Mutating an antibody Fv against a DNA-binding protein

The target is a DNA-binding protein, or possibly one domain of it: MHSPLRRMRIAHNFTLSHVAQEIRIDPATLSRIERCEQVPSVELAERLAKFYGGEINELQILYPNRYQPEEQHSMNGYSES

The starting antibody Fv is: VH: QVQLQESGPGLVKPSETLSLTCTVSGFSVSSANWHWVRQAPGKGLEWLGVIDLSGRTNYNTPFTSRLTISVDTSKNQFSLKLSSVTAADTAVYYCARQQSGALPHWGQGTLVTVSS VL: EIVLTQSPDFQSVTPKEKVTITCRASQSVSFKLHWYQQKPDQSPKLLIKHISQLLSGIPSRFSGSGSGTDFTLTINSLEAEDAATYYCQQTQDFPPTFGQGTKLEIK

Backbone model:
Amino acid sequence: MHSPLRRMRIAHNFTLSHVAQEIRIDPATLSRIERCEQVPSVELAERLAKFYGGEINELQILYPNRYQPEEQHSMNGYSES
Amino acid sequence: QVQLQESGPGLVKPSETLSLTCTVSGFSVSSANWHWVRQAPGKGLEWLGVIDLSGRTNYNTPFTSRLTISVDTSKNQFSLKLSSVTAADTAVYYCARQQSGALPHWGQGTLVTVSS
Amino acid sequence: EIVLTQSPDFQSVTPKEKVTITCRASQSVSFKLHWYQQKPDQSPKLLIKHISQLLSGIPSRFSGSGSGTDFTLTINSLEAEDAATYYCQQTQDFPPTFGQGTKLEIK
């Protein structure tokens, strides 16, 4: 599953552990949020958006199914996003 | 390849509005954060402001009353307007694309001279 | 706002020598410190993001290090084409700020 949040971390070339440490959550929790198996709090979504410098917004984090570019980019895309 | 090109008048009279456009090629203007940075002759880089994915702008403090950044998605462009200019606004103006927290893509820059 | 102070302002250097440029922040910028190169009459070019991540296509003689408030750009064996002005930039706090620049010339 290529959630907007997971794509953003990969585009920054960050590990799960690095991001989890910087925003002070458990790496397993971050993994579940990125895989859309857990919904983050509004507060956590704001912290994640701020961590990525506004390159992803809270709506993309909270409502990943609204932002599914893979149906438009599922072919042989070379983009890291 | 992402390409950025600034355009606009190279000469602006004092008290008037400086207006520049950055034309974006190879990437959608609606899919990134876009910055304006300027450099007075012989001086360092000065960050002016940004427009983000949601159309929200943030301007450097000295410019909050004079600066407007906007996007035109139909032309794949974003623009800068700086009102009430003086000679101190003479500079090379750059547009830039944010990626991974930094600015890897810049336009060539355009010199704007404020003179009577 | 966070002030970035670079040292030195200017340095005349001999090819093949090691060059070190420092950037000191007035408060912690965590890892959000980036380095740019600007040659005469050219746009700035991003060399390094996030302290030490070298951009694709940048020669391996460039490296970055540091943490918190003290950061270093190193050129291990200077080439003639490295004559330029170098800027650090922080993006930890609003507004993003640049250092004042370090100009390197070939002696």

Numbering runs sequentially along each chain. The site combines target helix residues, including A11, H12, H18, E22 and F51, with loop residues such as F14 and G53 through N57. The heavy chain meets that stretch of loop and reaches A11 and H12, while the light chain sits against F14, H18, E22 and F51. All structures and effects on binding here come from computation, not experiment. Each step mutates the best design so far, called the reference.

Step 1 is heavy-chain S54F, replacing a CDR-H2 serine that hydrogen-bonds to target N57. Predicted binding is weaker. The variant cannot be placed reliably, so the cause is uncertain, though phenylalanine both removes the hydroxyl and adds bulk.

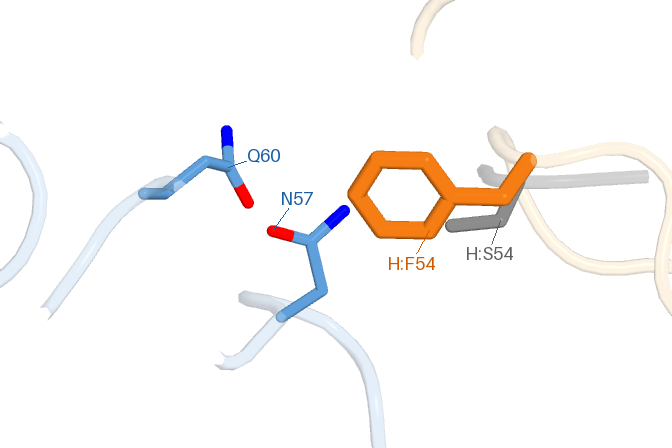
Heavy-chain S54F overlaid on the reference pose, with the old side chain gray, the new one orange, and target N57 and Q60 blue. Each close-up shows one of several predicted models, with close polar atoms joined by dashes; the discussion ignores those that don't recur across predictions.

Step 2, heavy-chain L53N, changes the neighboring leucine, which rests against target E55. This variant is predicted to bind worse. Its position on the target is unresolved, but a shorter, polar side chain may be unable to reproduce leucine's packing.

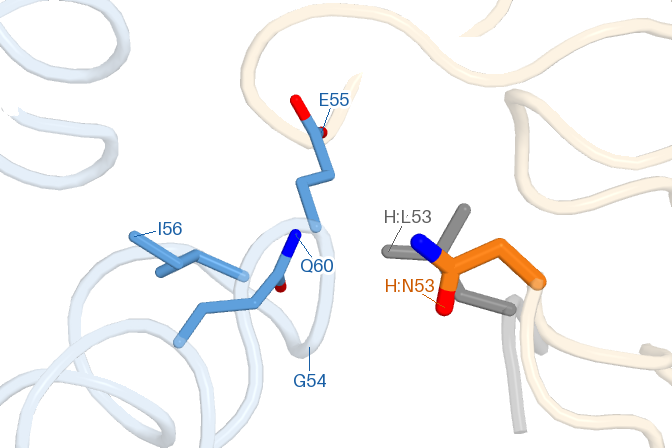
Heavy-chain L53N overlaid on the reference pose, near target G54, E55, I56 and Q60.

In step 3, heavy-chain S100Y alters a CDR-H3 serine that touches target H12 and hydrogen-bonds to the A11 backbone and, through its own backbone, to E55. Predicted binding is much stronger, and this becomes the reference. Tyrosine gives up the A11 bond, keeps the one to E55 and lies against both A11 and H12. Covering the helix with a broad ring is probably worth more than the lost bond.

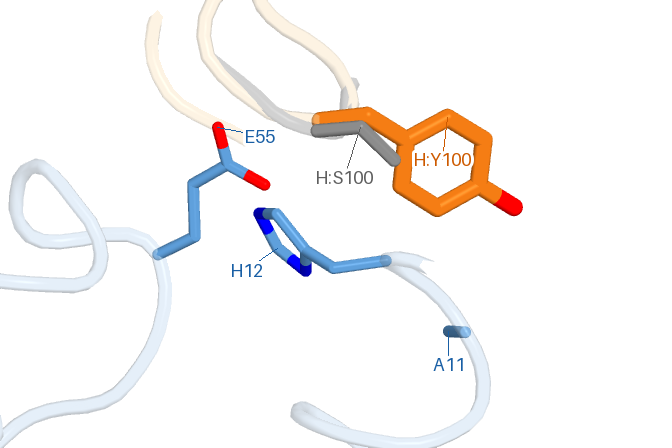
Heavy-chain S100Y with target A11, H12 and E55.

Step 4, light-chain F31Y, adds a hydroxyl to a CDR-L1 ring nestled among target F14, H18, E22 and F51. The result is a far poorer predicted binder. The ring loses H18, and a hydrogen bond that the reference makes from light-chain S30 to target E22 disappears. The patch seems to fit phenylalanine too closely to accept an extra polar group.

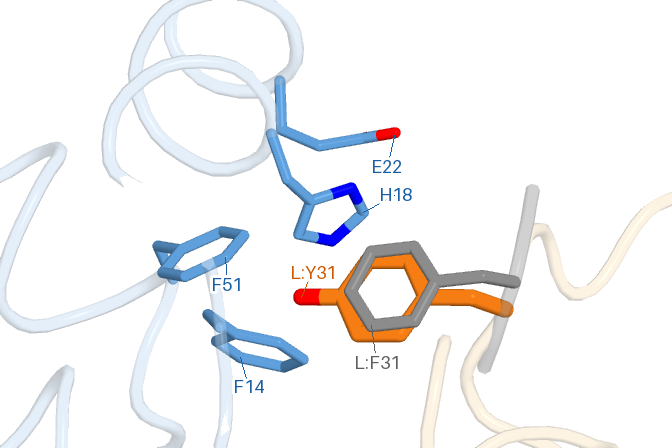
Light-chain F31Y among target F14, H18, E22 and F51.

Step 5 is light-chain K32L, at an adjacent lysine that hydrogen-bonds to the backbone of target F51. It is greatly inferior by the score. No dependable complex emerges, but leucine's side chain cannot donate that bond, a plausible cause.

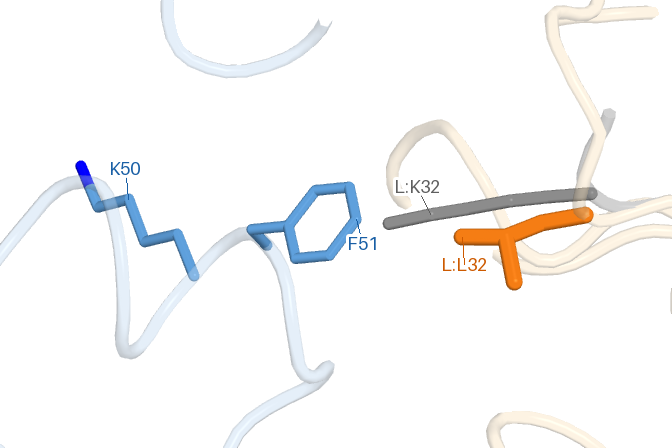
Light-chain K32L overlaid on the reference pose, beside target K50 and F51.

Step 6, heavy-chain G101A, adds a methyl group where the CDR-H3 backbone hydrogen-bonds to target E55. The mutation is predicted to diminish binding. The bond survives, so the contacts offer no explanation; perhaps the loop needs glycine's small size or flexibility.

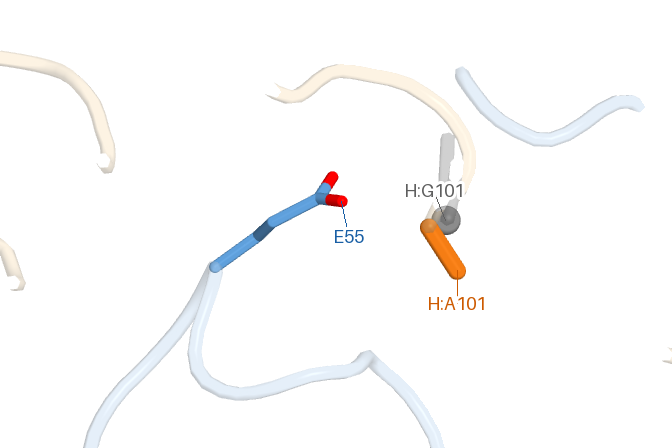
Heavy-chain G101A near target E55, with the reference overlaid on the new pose.

In step 7, heavy-chain Q98K replaces a CDR-H3 glutamine that lies against target E55 and hydrogen-bonds to both it and the G53 backbone. Predicted binding weakens. Lysine keeps the packing and the G53 bond but not the E55 bond. Elsewhere, heavy-chain Y100 gains target M8, and light-chain S30 loses its bond to target E22. A complementary charge apparently cannot substitute for glutamine's bonding geometry.

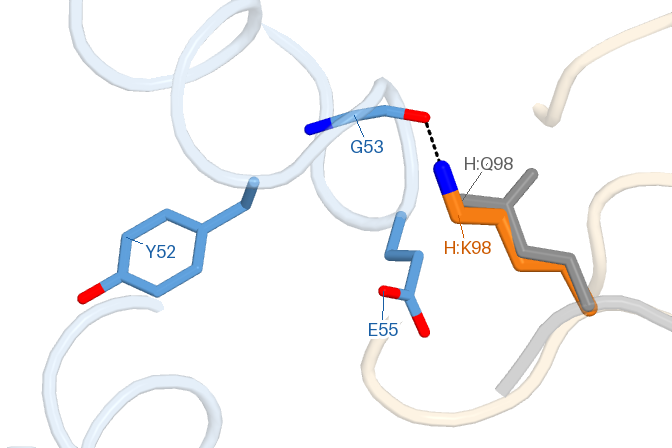
Heavy-chain Q98K with target Y52, G53 and E55.

Step 8, heavy-chain Q98M, swaps the same link to target G53 and E55 for a nonpolar side chain of similar size. It gives a poorer predicted binder. Methionine still touches E55 but makes neither hydrogen bond, suggesting that the amide matters beyond the space it fills.

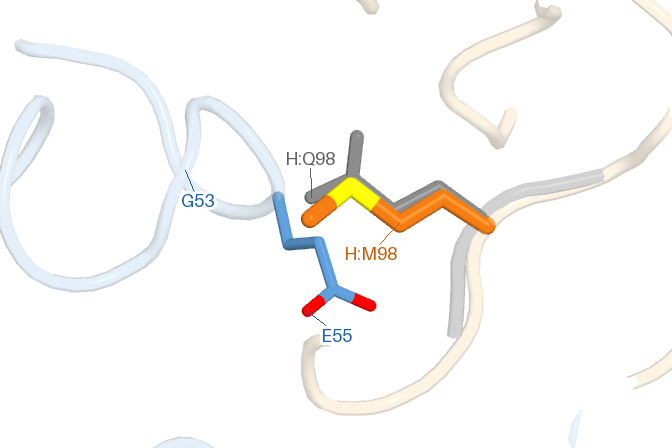
Heavy-chain Q98M near target G53 and E55, with the reference overlaid on the new pose.

Step 9 is light-chain S30I, at the CDR-L1 serine bonded to target E22. The variant is predicted to bind much worse. Without a trustworthy placement, one can only suspect that a branched hydrocarbon is a poor replacement for a hydroxyl beside a carboxylate.

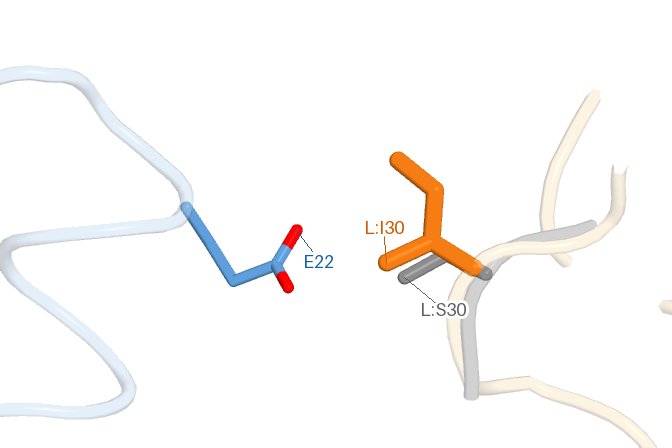
Light-chain S30I overlaid on the reference pose, beside target E22.

Step 10, light-chain H50F, changes a CDR-L2 histidine that leans on target F14. It is predicted to boost binding and joins heavy-chain S100Y in the reference. Phenylalanine contacts both H12 and F14 on the target. In addition, heavy-chain Y100 reaches target M8, and light-chain Q53 hydrogen-bonds to the target H12 backbone. The more hydrophobic ring likely helps both chains settle around this helix.

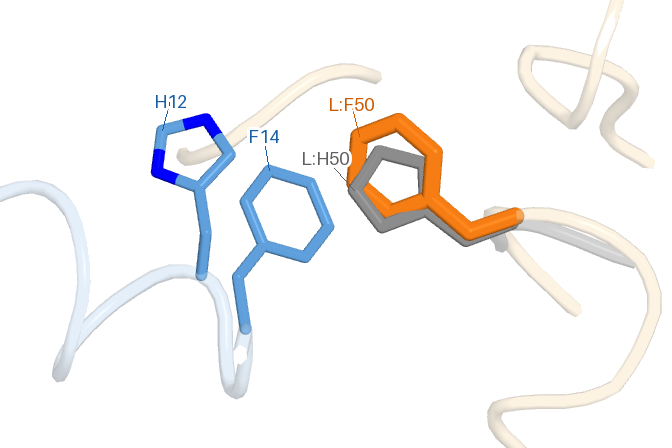
Light-chain H50F near target H12 and F14, with the previous reference overlaid on the new pose.

In step 11, heavy-chain R97N alters a residue at the base of CDR-H3 with no persistent target contact. This design is inferior by the score. Asparagine makes no lasting contact either, but the Fv shifts and heavy-chain Q98 loses its hydrogen bond to target E55. The arginine may hold the loop in position.

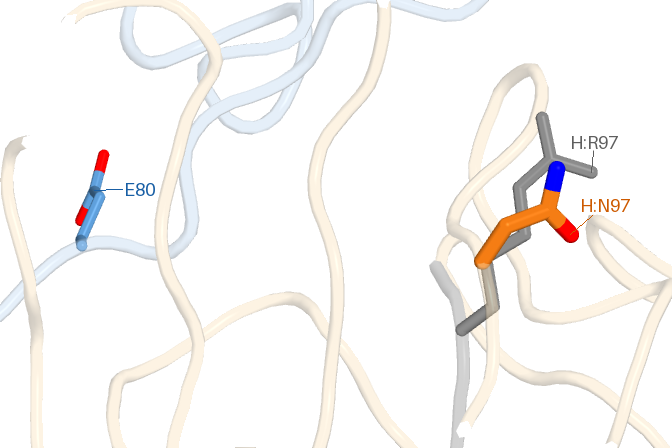
Heavy-chain R97N with target E80.

Step 12, light-chain F31N, puts a small amide in place of the ring that contacts target F14, H18, E22 and F51. Predicted binding is far weaker. No credible arrangement is found; together with the tyrosine result, the outcome suggests that this patch prefers a wholly nonpolar ring.

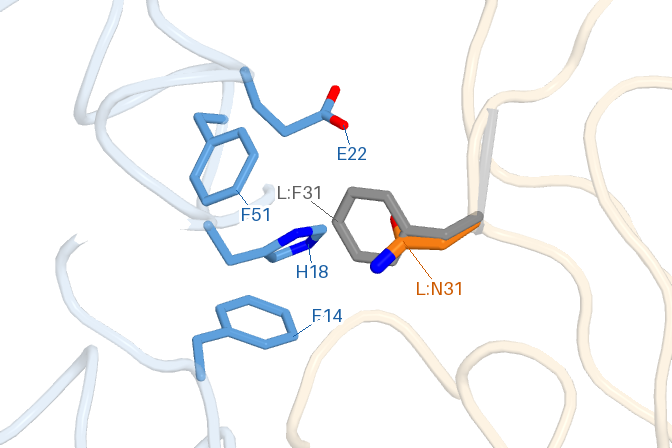
Light-chain F31N overlaid on the reference pose, among target F14, H18, E22 and F51.

Step 13 is heavy-chain G26K, at a CDR-H1 glycine that does not consistently touch the target. Predicted binding is essentially unchanged, and the reference stays. Lysine finds no stable partner, presumably because it lies outside the main interface.

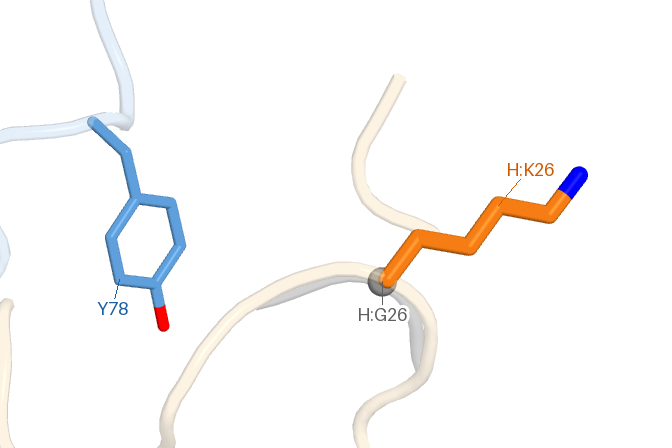
Heavy-chain G26K with target Y78.

Step 14, heavy-chain G101D, returns to the glycine whose backbone bonds to target E55. The variant is a much poorer predicted binder. Its contacts cannot be read with confidence, but aspartate could crowd the loop and repel E55.

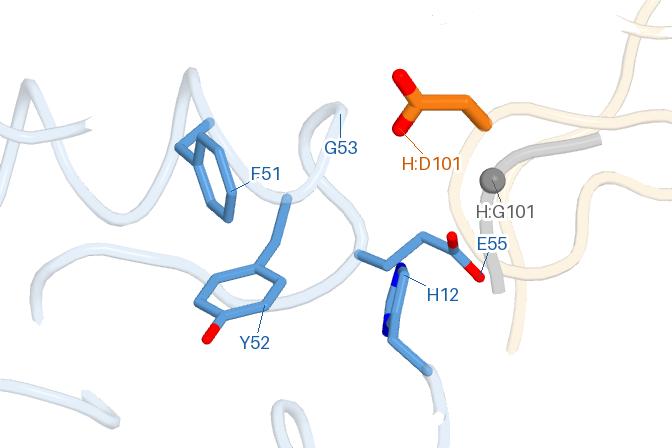
Heavy-chain G101D overlaid on the reference pose, near target H12, F51, Y52, G53 and E55.

In step 15, heavy-chain G101W puts a large ring on that same partner of target E55. It is predicted to bind worse. Tryptophan keeps the backbone bond, contacts target F51, Y52 and G53, and hydrogen-bonds to the F51 backbone. The Fv shifts, bringing light-chain Q53 against target N13, while heavy-chain N33, L53 and Y100 lose target G54, E55 and M8, respectively. Making room for the ring seems to cost more than its contacts return.

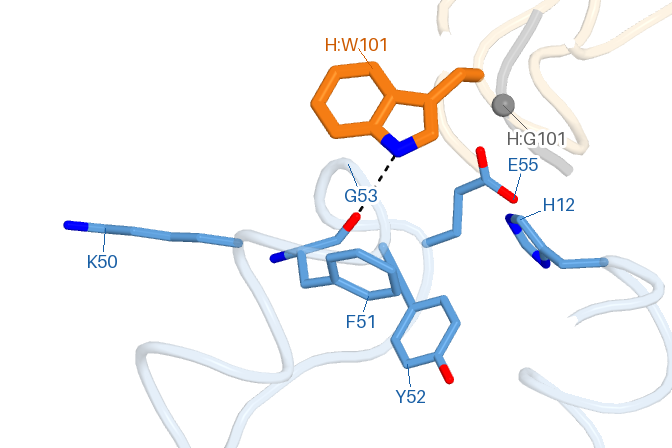
Heavy-chain G101W with target H12, K50, F51, Y52, G53 and E55.

Step 16, heavy-chain N33H, replaces a CDR-H1 asparagine that hydrogen-bonds to the backbone of target G53 and G54. It is predicted to diminish binding sharply. Histidine merely rests against G54 and E55. Heavy-chain Q98 loses its bond to target G53, and heavy-chain L53 and light-chain K32 lose their packing against target E55 and F51, respectively, though light-chain Q53 gains a bond to the target N13 backbone. The compact amide probably aligns the target loop for its other partners.

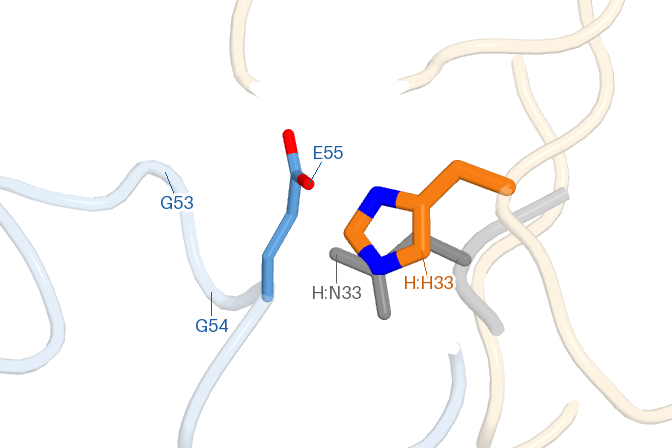
Heavy-chain N33H with target G53, G54 and E55.

Step 17 is heavy-chain F27W, enlarging a CDR-H1 ring with no regular target partner. The variant is predicted to bind about as well as the reference and is not kept. The pose moves and tryptophan meets target S74 and G77, but these contacts near the target's C terminus appear to bring no net benefit.

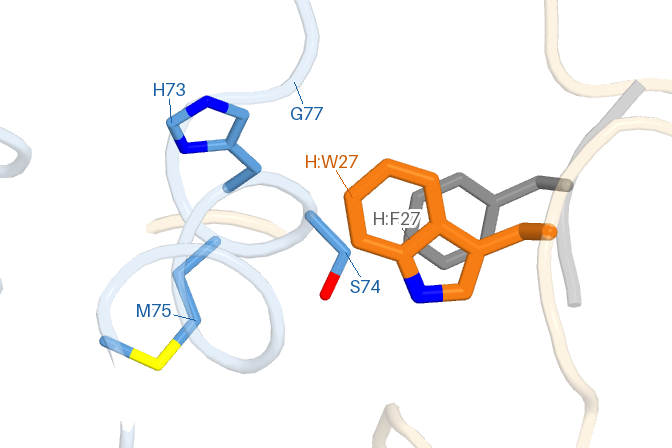
Heavy-chain F27W with target H73, S74, M75 and G77.

Step 18, heavy-chain Y100H, changes the tyrosine that covers target M8, A11 and H12 and bonds through its backbone to E55. Predicted binding is weaker. Histidine retains all of these except M8, and heavy-chain S54 recovers a bond to target N57 that the reference lacks. The smaller, more polar ring likely covers the helix less effectively.

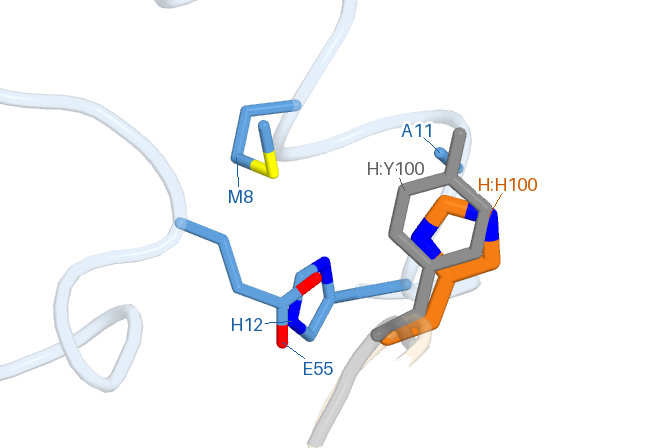
Heavy-chain Y100H with target M8, A11, H12 and E55.

The best design is the step 10 reference, heavy-chain S100Y/light-chain H50F. It is a far better predicted binder than the start, with an interface modelled at moderate confidence.

Its sequence is: VH: QVQLQESGPGLVKPSETLSLTCTVSGFSVSSANWHWVRQAPGKGLEWLGVIDLSGRTNYNTPFTSRLTISVDTSKNQFSLKLSSVTAADTAVYYCARQQYGALPHWGQGTLVTVSS VL: EIVLTQSPDFQSVTPKEKVTITCRASQSVSFKLHWYQQKPDQSPKLLIKFISQLLSGIPSRFSGSGSGTDFTLTINSLEAEDAATYYCQQTQDFPPTFGQGTKLEIK

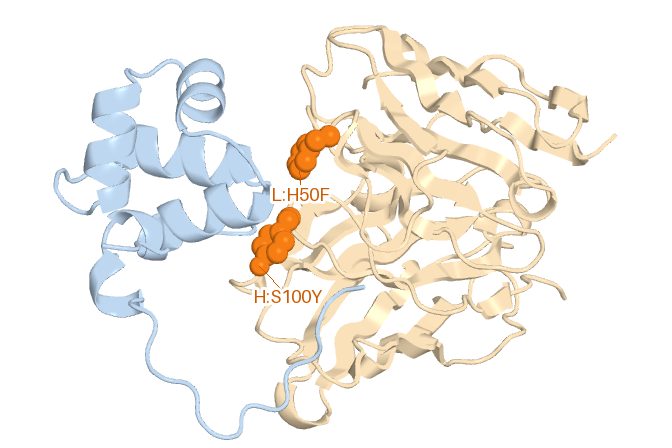
The final complex, with the target pale blue, the Fv pale orange, and the side chains of heavy-chain S100Y/light-chain H50F as orange spheres.

Against this target, the predictions favor aromatic cover on the helical surface: tyrosine at heavy-chain 100 over target M8, A11 and H12, phenylalanine at light-chain 50 against target H12 and F14, and phenylalanine at light-chain 31 among target F14, H18, E22 and F51. At the target's G53 to E55 loop they favor well-placed hydrogen bonds from the amides of heavy-chain N33 and Q98 and the backbone of heavy-chain 100 and 101, with heavy-chain L53 packed alongside. They also favor keeping light-chain S30 and K32 as donors to target E22 and the F51 backbone, serine at heavy-chain 54, and heavy-chain R97 as a likely loop support. The changes to avoid, by these predictions, are hydrophobic replacements for the hydrogen-bonding side chains, added polarity at light-chain 31, and a side chain at heavy-chain G101, especially an acidic one.